# Side-chain swaps in a minibinder for a Treponema DUF3168 protein

The target is a DUF3168 domain-containing protein from Treponema.

Target sequence: MRKALYDALKEIAEVYNTGRTQKIKGKPFLILSFDAEIKTRMGNWTTFSVFVFCEAGDLSSLDETCDEVIKALDKEVLHRVEDATSFVVNYTGCGTEYVEDEFSAVAKQLHFRIPSFGRDFM

Starting minibinder sequence: SDLNEAPLLLSDVFQAADENRIGPFYKHAQQLSDVLDRIEASDDEAAKVVAAHIRAHLDKLKAQFELENS

A model of the two together, with the target as the first chain:
Amino acid sequence: MRKALYDALKEIAEVYNTGRTQKIKGKPFLILSFDAEIKTRMGNWTTFSVFVFCEAGDLSSLDETCDEVIKALDKEVLHRVEDATSFVVNYTGCGTEYVEDEFSAVAKQLHFRIPSFGRDFM
Amino acid sequence: SDLNEAPLLLSDVFQAADENRIGPFYKHAQQLSDVLDRIEASDDEAAKVVAAHIRAHLDKLKAQFELENS
């Protein structure tokens, strides 16, 4: 799942994980962060976020990069690398624009979810 | 293609079930069943294996949804 999301996003900007050990090389860049599993009656929602970072004050690039991420993921069928099983990504919304002092950037969090039927559906 | 459409429809069935939207659930389930029927009638044996897995998920969702709404 993580590798498939990386492969879908890598053409847009450099992609890092929340536990990254590599220095950020430049802007724009993305952080991929897996959030909580949400239990339902039918299975789970696997939730994740893409954090988009652009140069401070460059709100046009922020809007454009967010749109590219959404287009690359929303209602897209992706395949797990290990077994080629498919999953579908759904865009669910975004947070507000904010300044991230650590990276001298303007940023936005994009929220996504994936239907997960558990291991019994594999 | 039908192989691309089937996972998308299964996602829609899942979402309708989660939201307890009876009309949309059965609409998406019927659309998915029709796509799976086309794949299963084809000569593509690899696609038929994928379709069988998707149908197993659909059948489980329908059984659970019907139990909870009986």

All structures and binding outcomes here are computed predictions, and none is measured in an experiment.

## Round 1: p.Lys60Asn

Benchmarked against the starting design, the p.Lys60Asn variant ranks about equally for predicted binding. Lys60, on binder helix 3, rests against the target's loop residue Phe121, while the shorter, neutral asparagine finds no lasting partner. That contact therefore seems to contribute little. The starting design remains the running best.

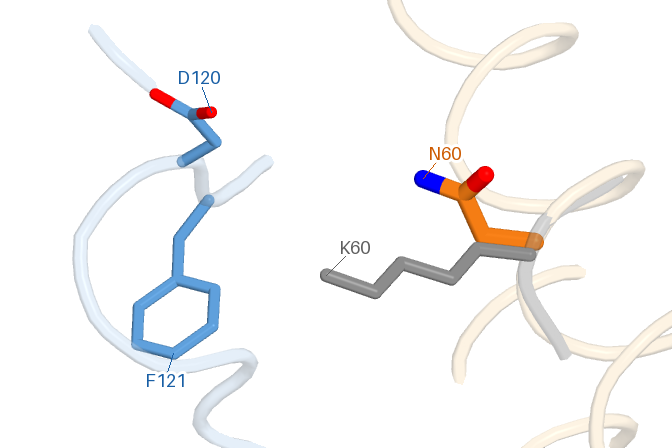
The p.Lys60Asn swap, with the old side chain in gray, the new one in orange, and target Asp120 and Phe121 in blue. These views use one predicted model apiece and draw its polar contacts as dashes; the text goes by what most predictions agree on, which may be fewer bonds.

## Round 2: p.Glu68Asp

In the presence of p.Glu68Asp, predicted binding appears enhanced. At this helix 3 position, both glutamate and aspartate lie against the target's loop residue Arg41 and form a salt bridge with it, so the contacts do not explain the gain. Aspartate is one methylene shorter and may give up less freedom when it pairs. Asp68 is carried forward.

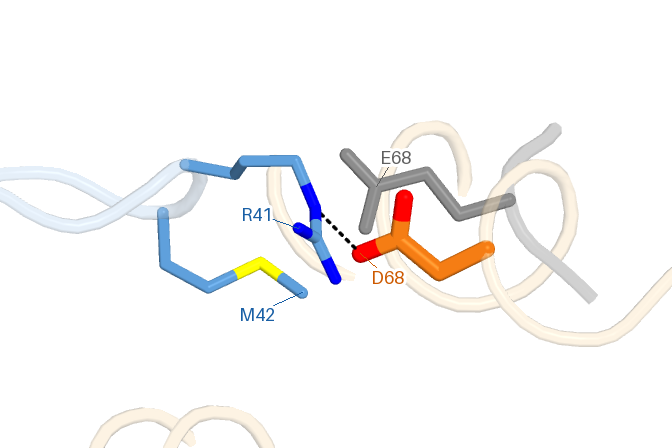
The p.Glu68Asp swap beside target Arg41 and Met42.

## Round 3: p.Phe14Ser, p.Phe65Val and p.Asp68Tyr

Together, p.Phe14Ser, p.Phe65Val and p.Asp68Tyr are predicted to destabilize the complex greatly. Beforehand, Phe14 on binder helix 1 nestles among target Met42, Gly43, Trp45, Pro115 and Phe117. On helix 3, Phe65 touches target Met42 and Asp68 pairs with target Arg41.

The variant cannot be placed reliably on the target, so its contacts are unknown. Removing two aromatic rings and a charge plausibly strips away much of the interface, but no single swap can be blamed. All three are dropped.

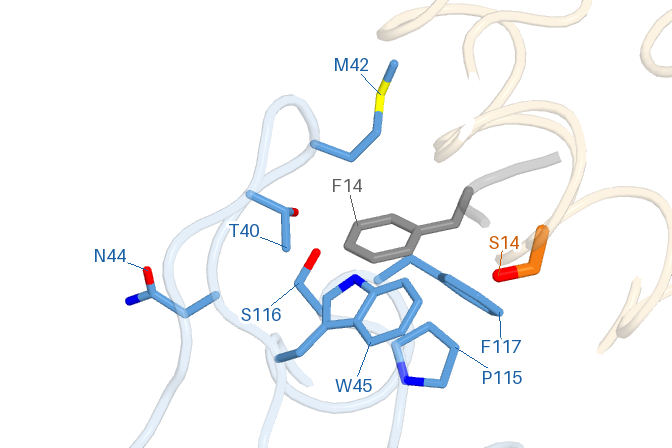
The p.Phe14Ser swap among target residues including Met42, Trp45, Pro115 and Phe117.

## Round 4: p.Asp18Tyr

Against the running best, the p.Asp18Tyr variant ranks higher for predicted binding. Asp18, on binder helix 1, touches the target's strand residue Trp45 and hydrogen-bonds to it. Tyrosine gives up that bond but spreads across both Trp45 and target Thr40. The ring's broader coverage apparently outweighs the lost bond, as well as the loss of a salt bridge between binder Glu19 and target Arg113. Tyr18 is kept.

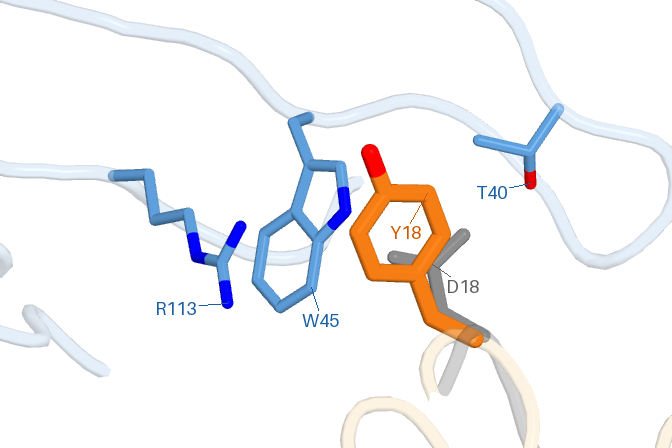
The p.Asp18Tyr swap with target Thr40, Trp45 and Arg113.

## Round 5: p.Asp68Ser

With p.Asp68Ser, modelled binding appears greatly diminished. Serine still reaches target Arg41, but with a neutral hydrogen bond in place of aspartate's salt bridge. This suggests that the negative charge is what matters opposite the arginine, and that polarity alone is a poor substitute. Asp68 stays.

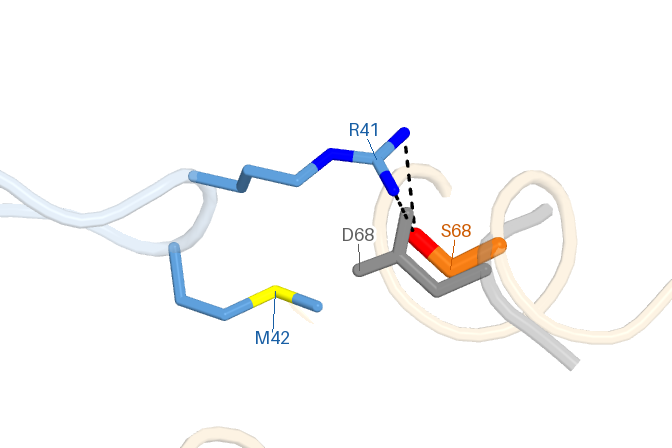
The p.Asp68Ser swap near target Arg41 and Met42.

## Round 6: p.Leu8Val

The computed outcome of p.Leu8Val is a less stable complex. Leu8 extends from binder helix 1 to the target's strand residues Lys75, Val77 and Val88, which valine only grazes. Valine is also hydrophobic, but probably too short to fill the space. New contacts elsewhere, binder Phe14 with target Asn44 and a restored salt bridge from binder Glu19 to target Arg113, do not compensate. Leu8 is retained.

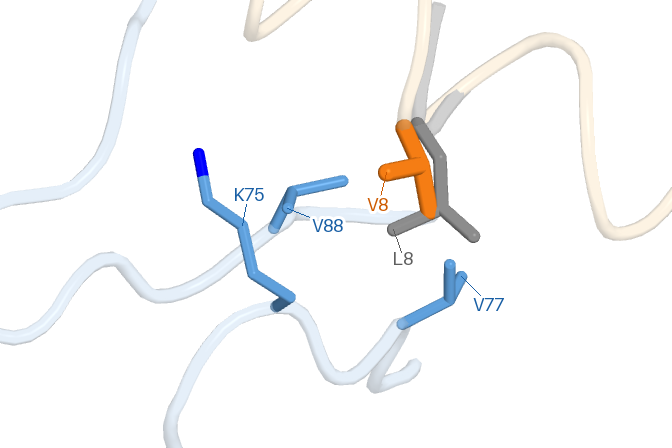
The p.Leu8Val swap facing target Lys75, Val77 and Val88.

## Round 7: p.Ser11Asn

Benchmarked against the running best, the p.Ser11Asn variant ranks higher for predicted binding. Ser11, on binder helix 1, sits against target Val88 and hydrogen-bonds to target Asn90, both strand residues. Asparagine preserves these interactions and also reaches target Pro115. Filling a little more space while keeping the polar pairing may account for the gain. Asn11 joins the running best.

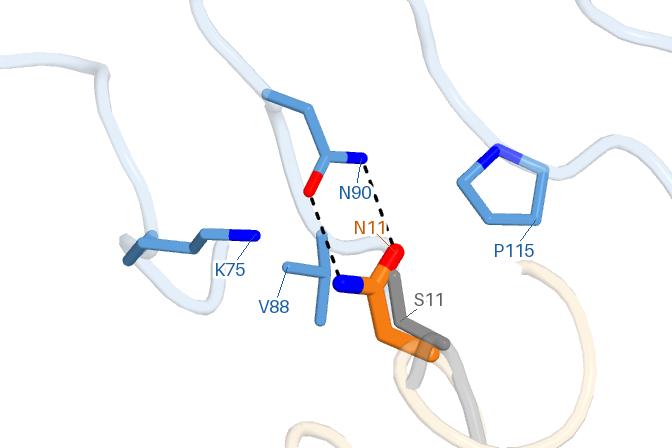
The p.Ser11Asn swap with target Val88, Asn90 and Pro115.

## Round 8: p.Asn11Thr

In the presence of p.Asn11Thr, predicted binding appears sharply diminished. Threonine still touches target Val88 and Pro115, but the hydrogen bond to target Asn90 disappears, which is the likely cost. Threonine does carry a hydroxyl, yet branching next to the backbone may keep it from pointing toward its partner. The swap is discarded.

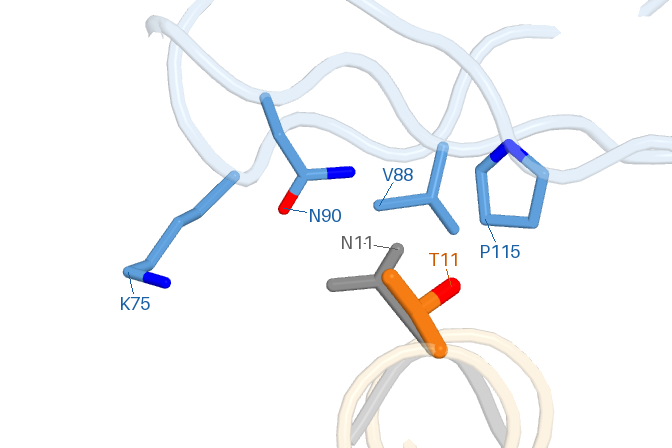
The p.Asn11Thr swap beside target Val88, Asn90 and Pro115.

## Round 9: p.Lys60Gln

The p.Lys60Gln swap leaves the predicted stability of the complex about unchanged. In the running best, binder Lys60 touches target Phe121 and hydrogen-bonds to the backbone of target Asp120. Glutamine holds neither contact. As with asparagine in round 1, lysine's interactions with this end of the target seem dispensable. Lys60 stays.

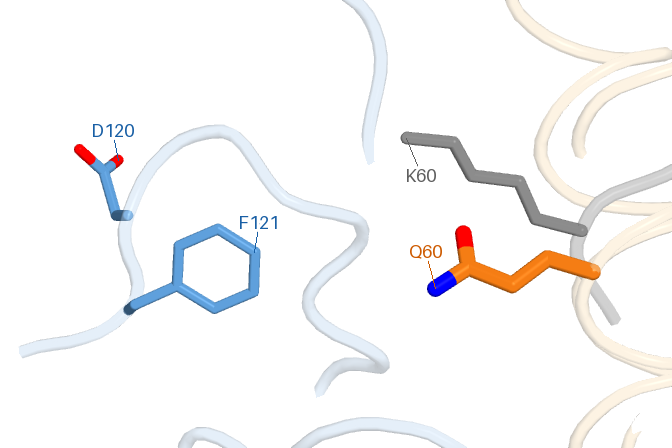
The p.Lys60Gln swap near target Asp120 and Phe121.

## Round 10: p.Leu61Ile

Compared with the running best, the p.Leu61Ile variant ranks higher for computed binding. From binder helix 3, both isomers contact the target's loop residues Met42 and Phe117, so the list of partners offers no explanation. Moving the branch point may simply give a closer fit to these nonpolar side chains. Ile61 is carried forward.

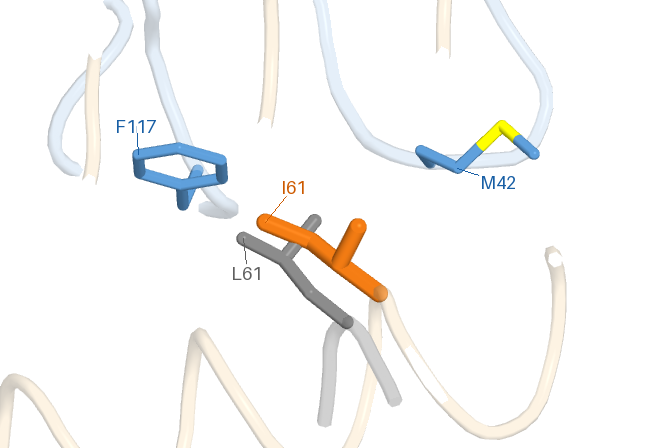
The p.Leu61Ile swap with target Met42 and Phe117.

## Round 11: p.His53Lys

With p.His53Lys, predicted binding appears essentially unaffected. His53, on binder helix 3, has no persistent contact with the target, whereas the longer lysine reaches Met122, the target's last residue. Chain ends are often mobile, which may be why this added contact brings no clear benefit. His53 is retained.

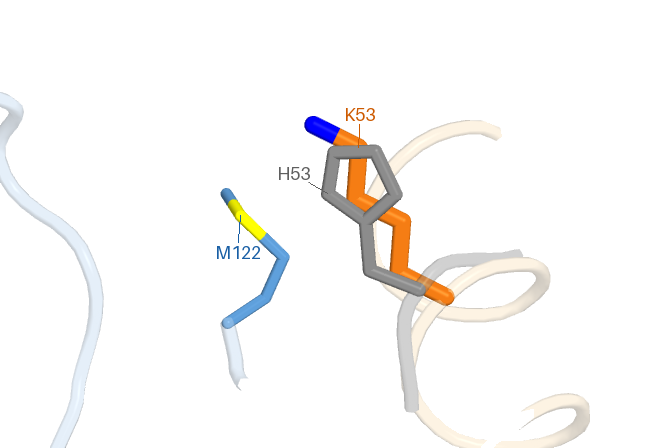
The p.His53Lys swap near target Met122.

## Round 12: p.Asn4Arg, p.Lys60Arg and p.Phe65Tyr

The combination of p.Asn4Arg, p.Lys60Arg and p.Phe65Tyr is predicted to stabilize the complex. On binder helix 1, Asn4 only brushes target Val77, while Arg4 forms a salt bridge with the target's strand residue Glu76. On helix 3, Lys60 has no stable partner at this stage, while Arg60 hydrogen-bonds to the backbone of target Met42. Binder Tyr65 leans on that same methionine, as Phe65 does.

Both arginines offer long reach and add a polar interaction, so either could contribute, but this round cannot separate the three swaps. All three enter the running best.

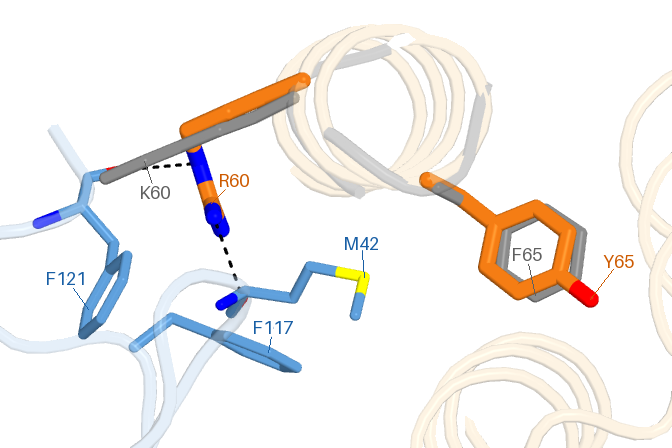
The p.Lys60Arg and p.Phe65Tyr swaps with target Met42, Phe117 and Phe121.

## Round 13: p.Arg60Val

Against the running best, the p.Arg60Val variant ranks far lower for predicted binding. Valine loses the hydrogen bond to the backbone of target Met42 and makes no lasting contact in return. Binder Gln15 also parts from target Trp45.

Arginine's bond thus looks valuable. However, asparagine and glutamine also lack contacts here and are tolerated in earlier designs, so valine's poor fit to a helix may add to the penalty. Arg60 stays.

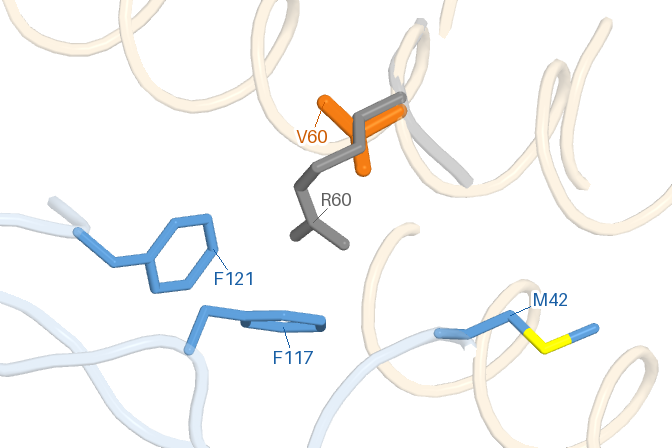
The p.Arg60Val swap beside target Met42, Phe117 and Phe121.

## Round 14: p.Asn11Leu

In the presence of p.Asn11Leu, modelled binding appears greatly diminished. Leucine keeps the contacts with target Val88 and Pro115 and also presses against target Trp45 and Asn90, but its side chain cannot hydrogen-bond. Binder Gln15 takes up a bond to Asn90 instead, while binder Leu8 loses target Val88. As with threonine, nonpolar contact seems unable to replace a hydrogen bond from position 11, and the extra bulk may disturb neighbors. Asn11 is kept.

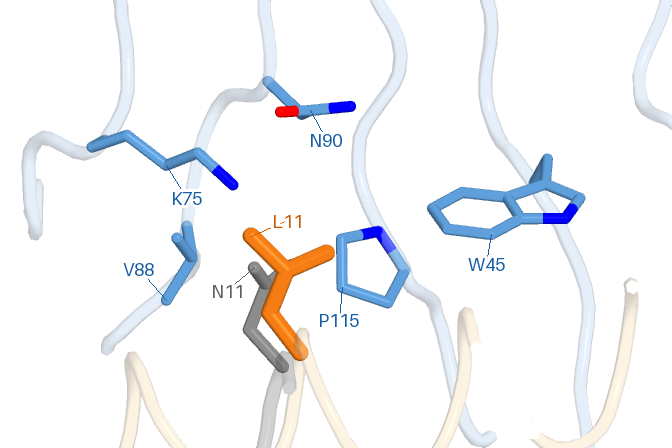
The p.Asn11Leu swap among target Trp45, Val88, Asn90 and Pro115.

## Round 15: p.Ile61Trp

The predicted outcome of p.Ile61Trp is a much less stable complex. Tryptophan retains isoleucine's partners, target Met42 and Phe117, and adds a hydrogen bond to the Met42 backbone. Elsewhere, binder Phe14 loses target Asn44, and binder Gln64 loses target Arg41 as binder Asp68 settles against it. These shifts suggest that the large indole crowds a site better sized for an aliphatic side chain. Ile61 stays.

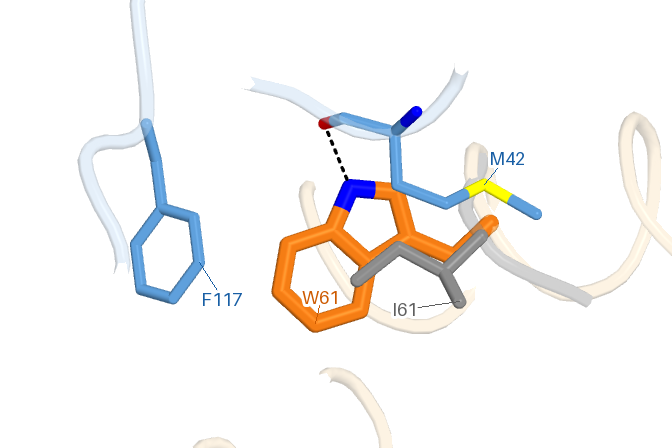
The p.Ile61Trp swap facing target Met42 and Phe117.

## Round 16: p.Phe14Tyr

Benchmarked against the running best, the p.Phe14Tyr variant ranks far lower for predicted binding. The ring remains among target Met42, Gly43, Trp45, Pro115 and Phe117, and tyrosine adds hydrogen bonds to target Thr40 and the Gly43 backbone. Yet it loses target Asn44, and binder Asn11 loses target Pro115. Fitting a hydroxyl into this largely nonpolar pocket may cost more, in lost hydration and disturbed packing, than the new bonds repay. Phe14 is retained.

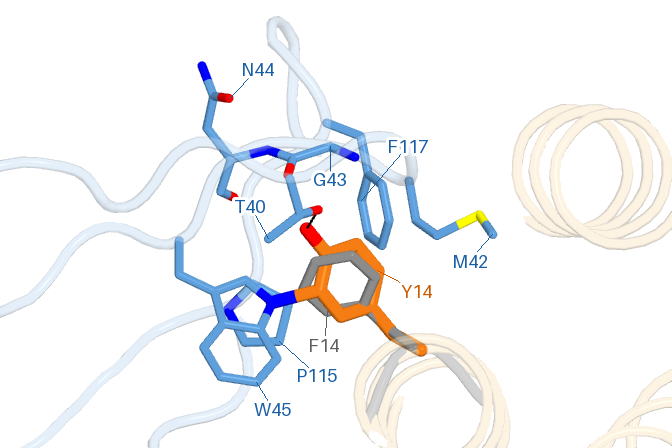
The p.Phe14Tyr swap among target residues including Thr40, Gly43, Trp45 and Phe117.

## Round 17: p.Gln64Ser

With p.Gln64Ser, predicted binding appears diminished. Gln64, on binder helix 3, lies along target Arg41 and Met42, while serine reaches only Met42. Binder Tyr65 also loses its contact with that methionine, although binder Asp68 gains packing against Arg41. The short side chain probably leaves this target loop less well covered. Gln64 stays.

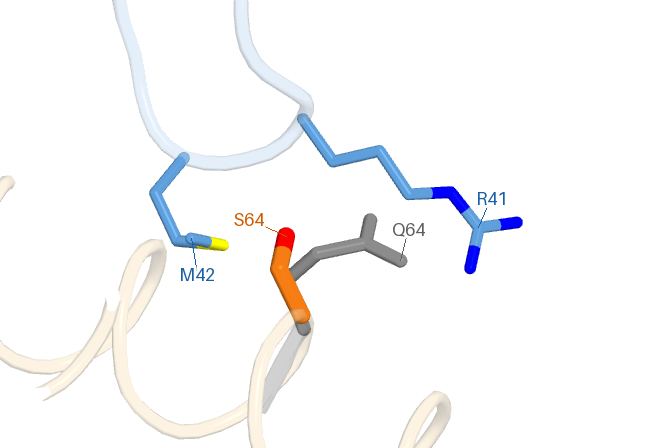
The p.Gln64Ser swap with target Arg41 and Met42.

## Round 18: p.Asn11Ser

The p.Asn11Ser swap leaves the computed stability of the complex about unchanged. Serine gives up target Pro115 but keeps the contact with target Val88 and the hydrogen bond to target Asn90. Salt bridges also appear from binder Asp12 to target Lys75 and from binder Glu19 to target Arg113.

These may offset the lost contact, which would explain why asparagine's advantage in round 7 does not recur in this background. The running best keeps Asn11.

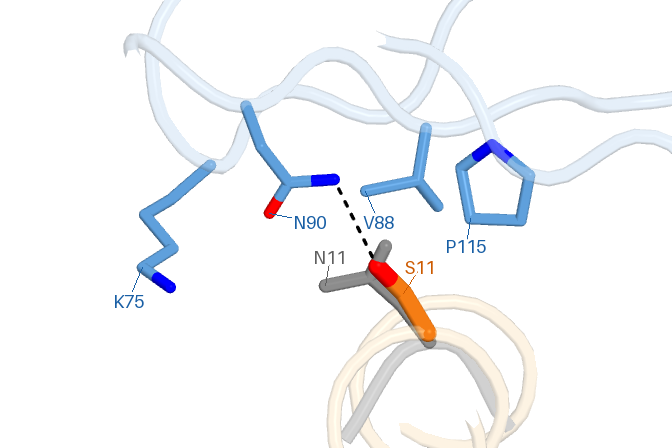
The p.Asn11Ser swap near target Lys75, Val88, Asn90 and Pro115.

## The overall best design

The design from round 12 is the overall best, ranking far above the start for predicted binding. It carries p.Asn4Arg, p.Ser11Asn, p.Asp18Tyr, p.Lys60Arg, p.Leu61Ile, p.Phe65Tyr and p.Glu68Asp.

Final sequence: SDLREAPLLLNDVFQAAYENRIGPFYKHAQQLSDVLDRIEASDDEAAKVVAAHIRAHLDRIKAQYELDNS

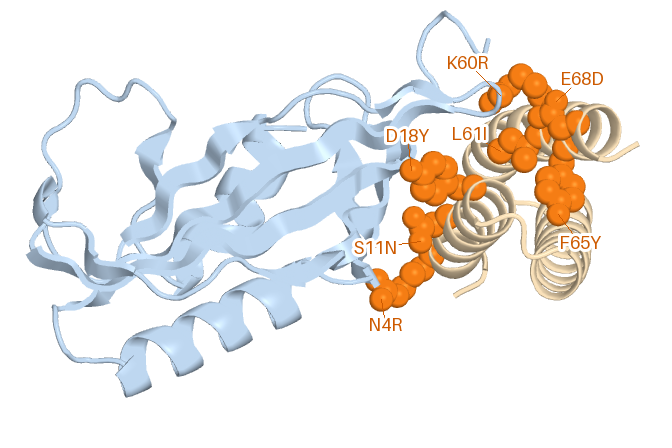
The whole final complex, with the target in pale blue, the binder in pale orange and side chains that differ from the start as orange spheres.

## What this target wants from a binder

On binder helix 1, the predictions favor phenylalanine at position 14, in the pocket lined by target Met42, Trp45, Pro115 and Phe117. They also favor tyrosine at 18 over target Thr40 and Trp45, and leucine at 8 to reach target Val77 and Val88. Position 11 does best with a small polar residue, asparagine or serine, that hydrogen-bonds to target Asn90.

On helix 3, they favor side chains that enclose the target's Arg41 and Met42 loop: arginine at 60 for its backbone, isoleucine at 61 for nonpolar fit, glutamine at 64 for reach and aspartate at 68 for charge. Binder Arg4, paired with target Glu76, and binder Tyr65 belong to the best design, but their separate value is untested.

The predictions disfavor shortening binder positions 8 and 64, valine at 60, and losing the charge at 68 or the hydrogen bond at 11. They also disfavor tyrosine at 14 and tryptophan at 61, where a close nonpolar fit seems to matter more than an extra hydrogen bond.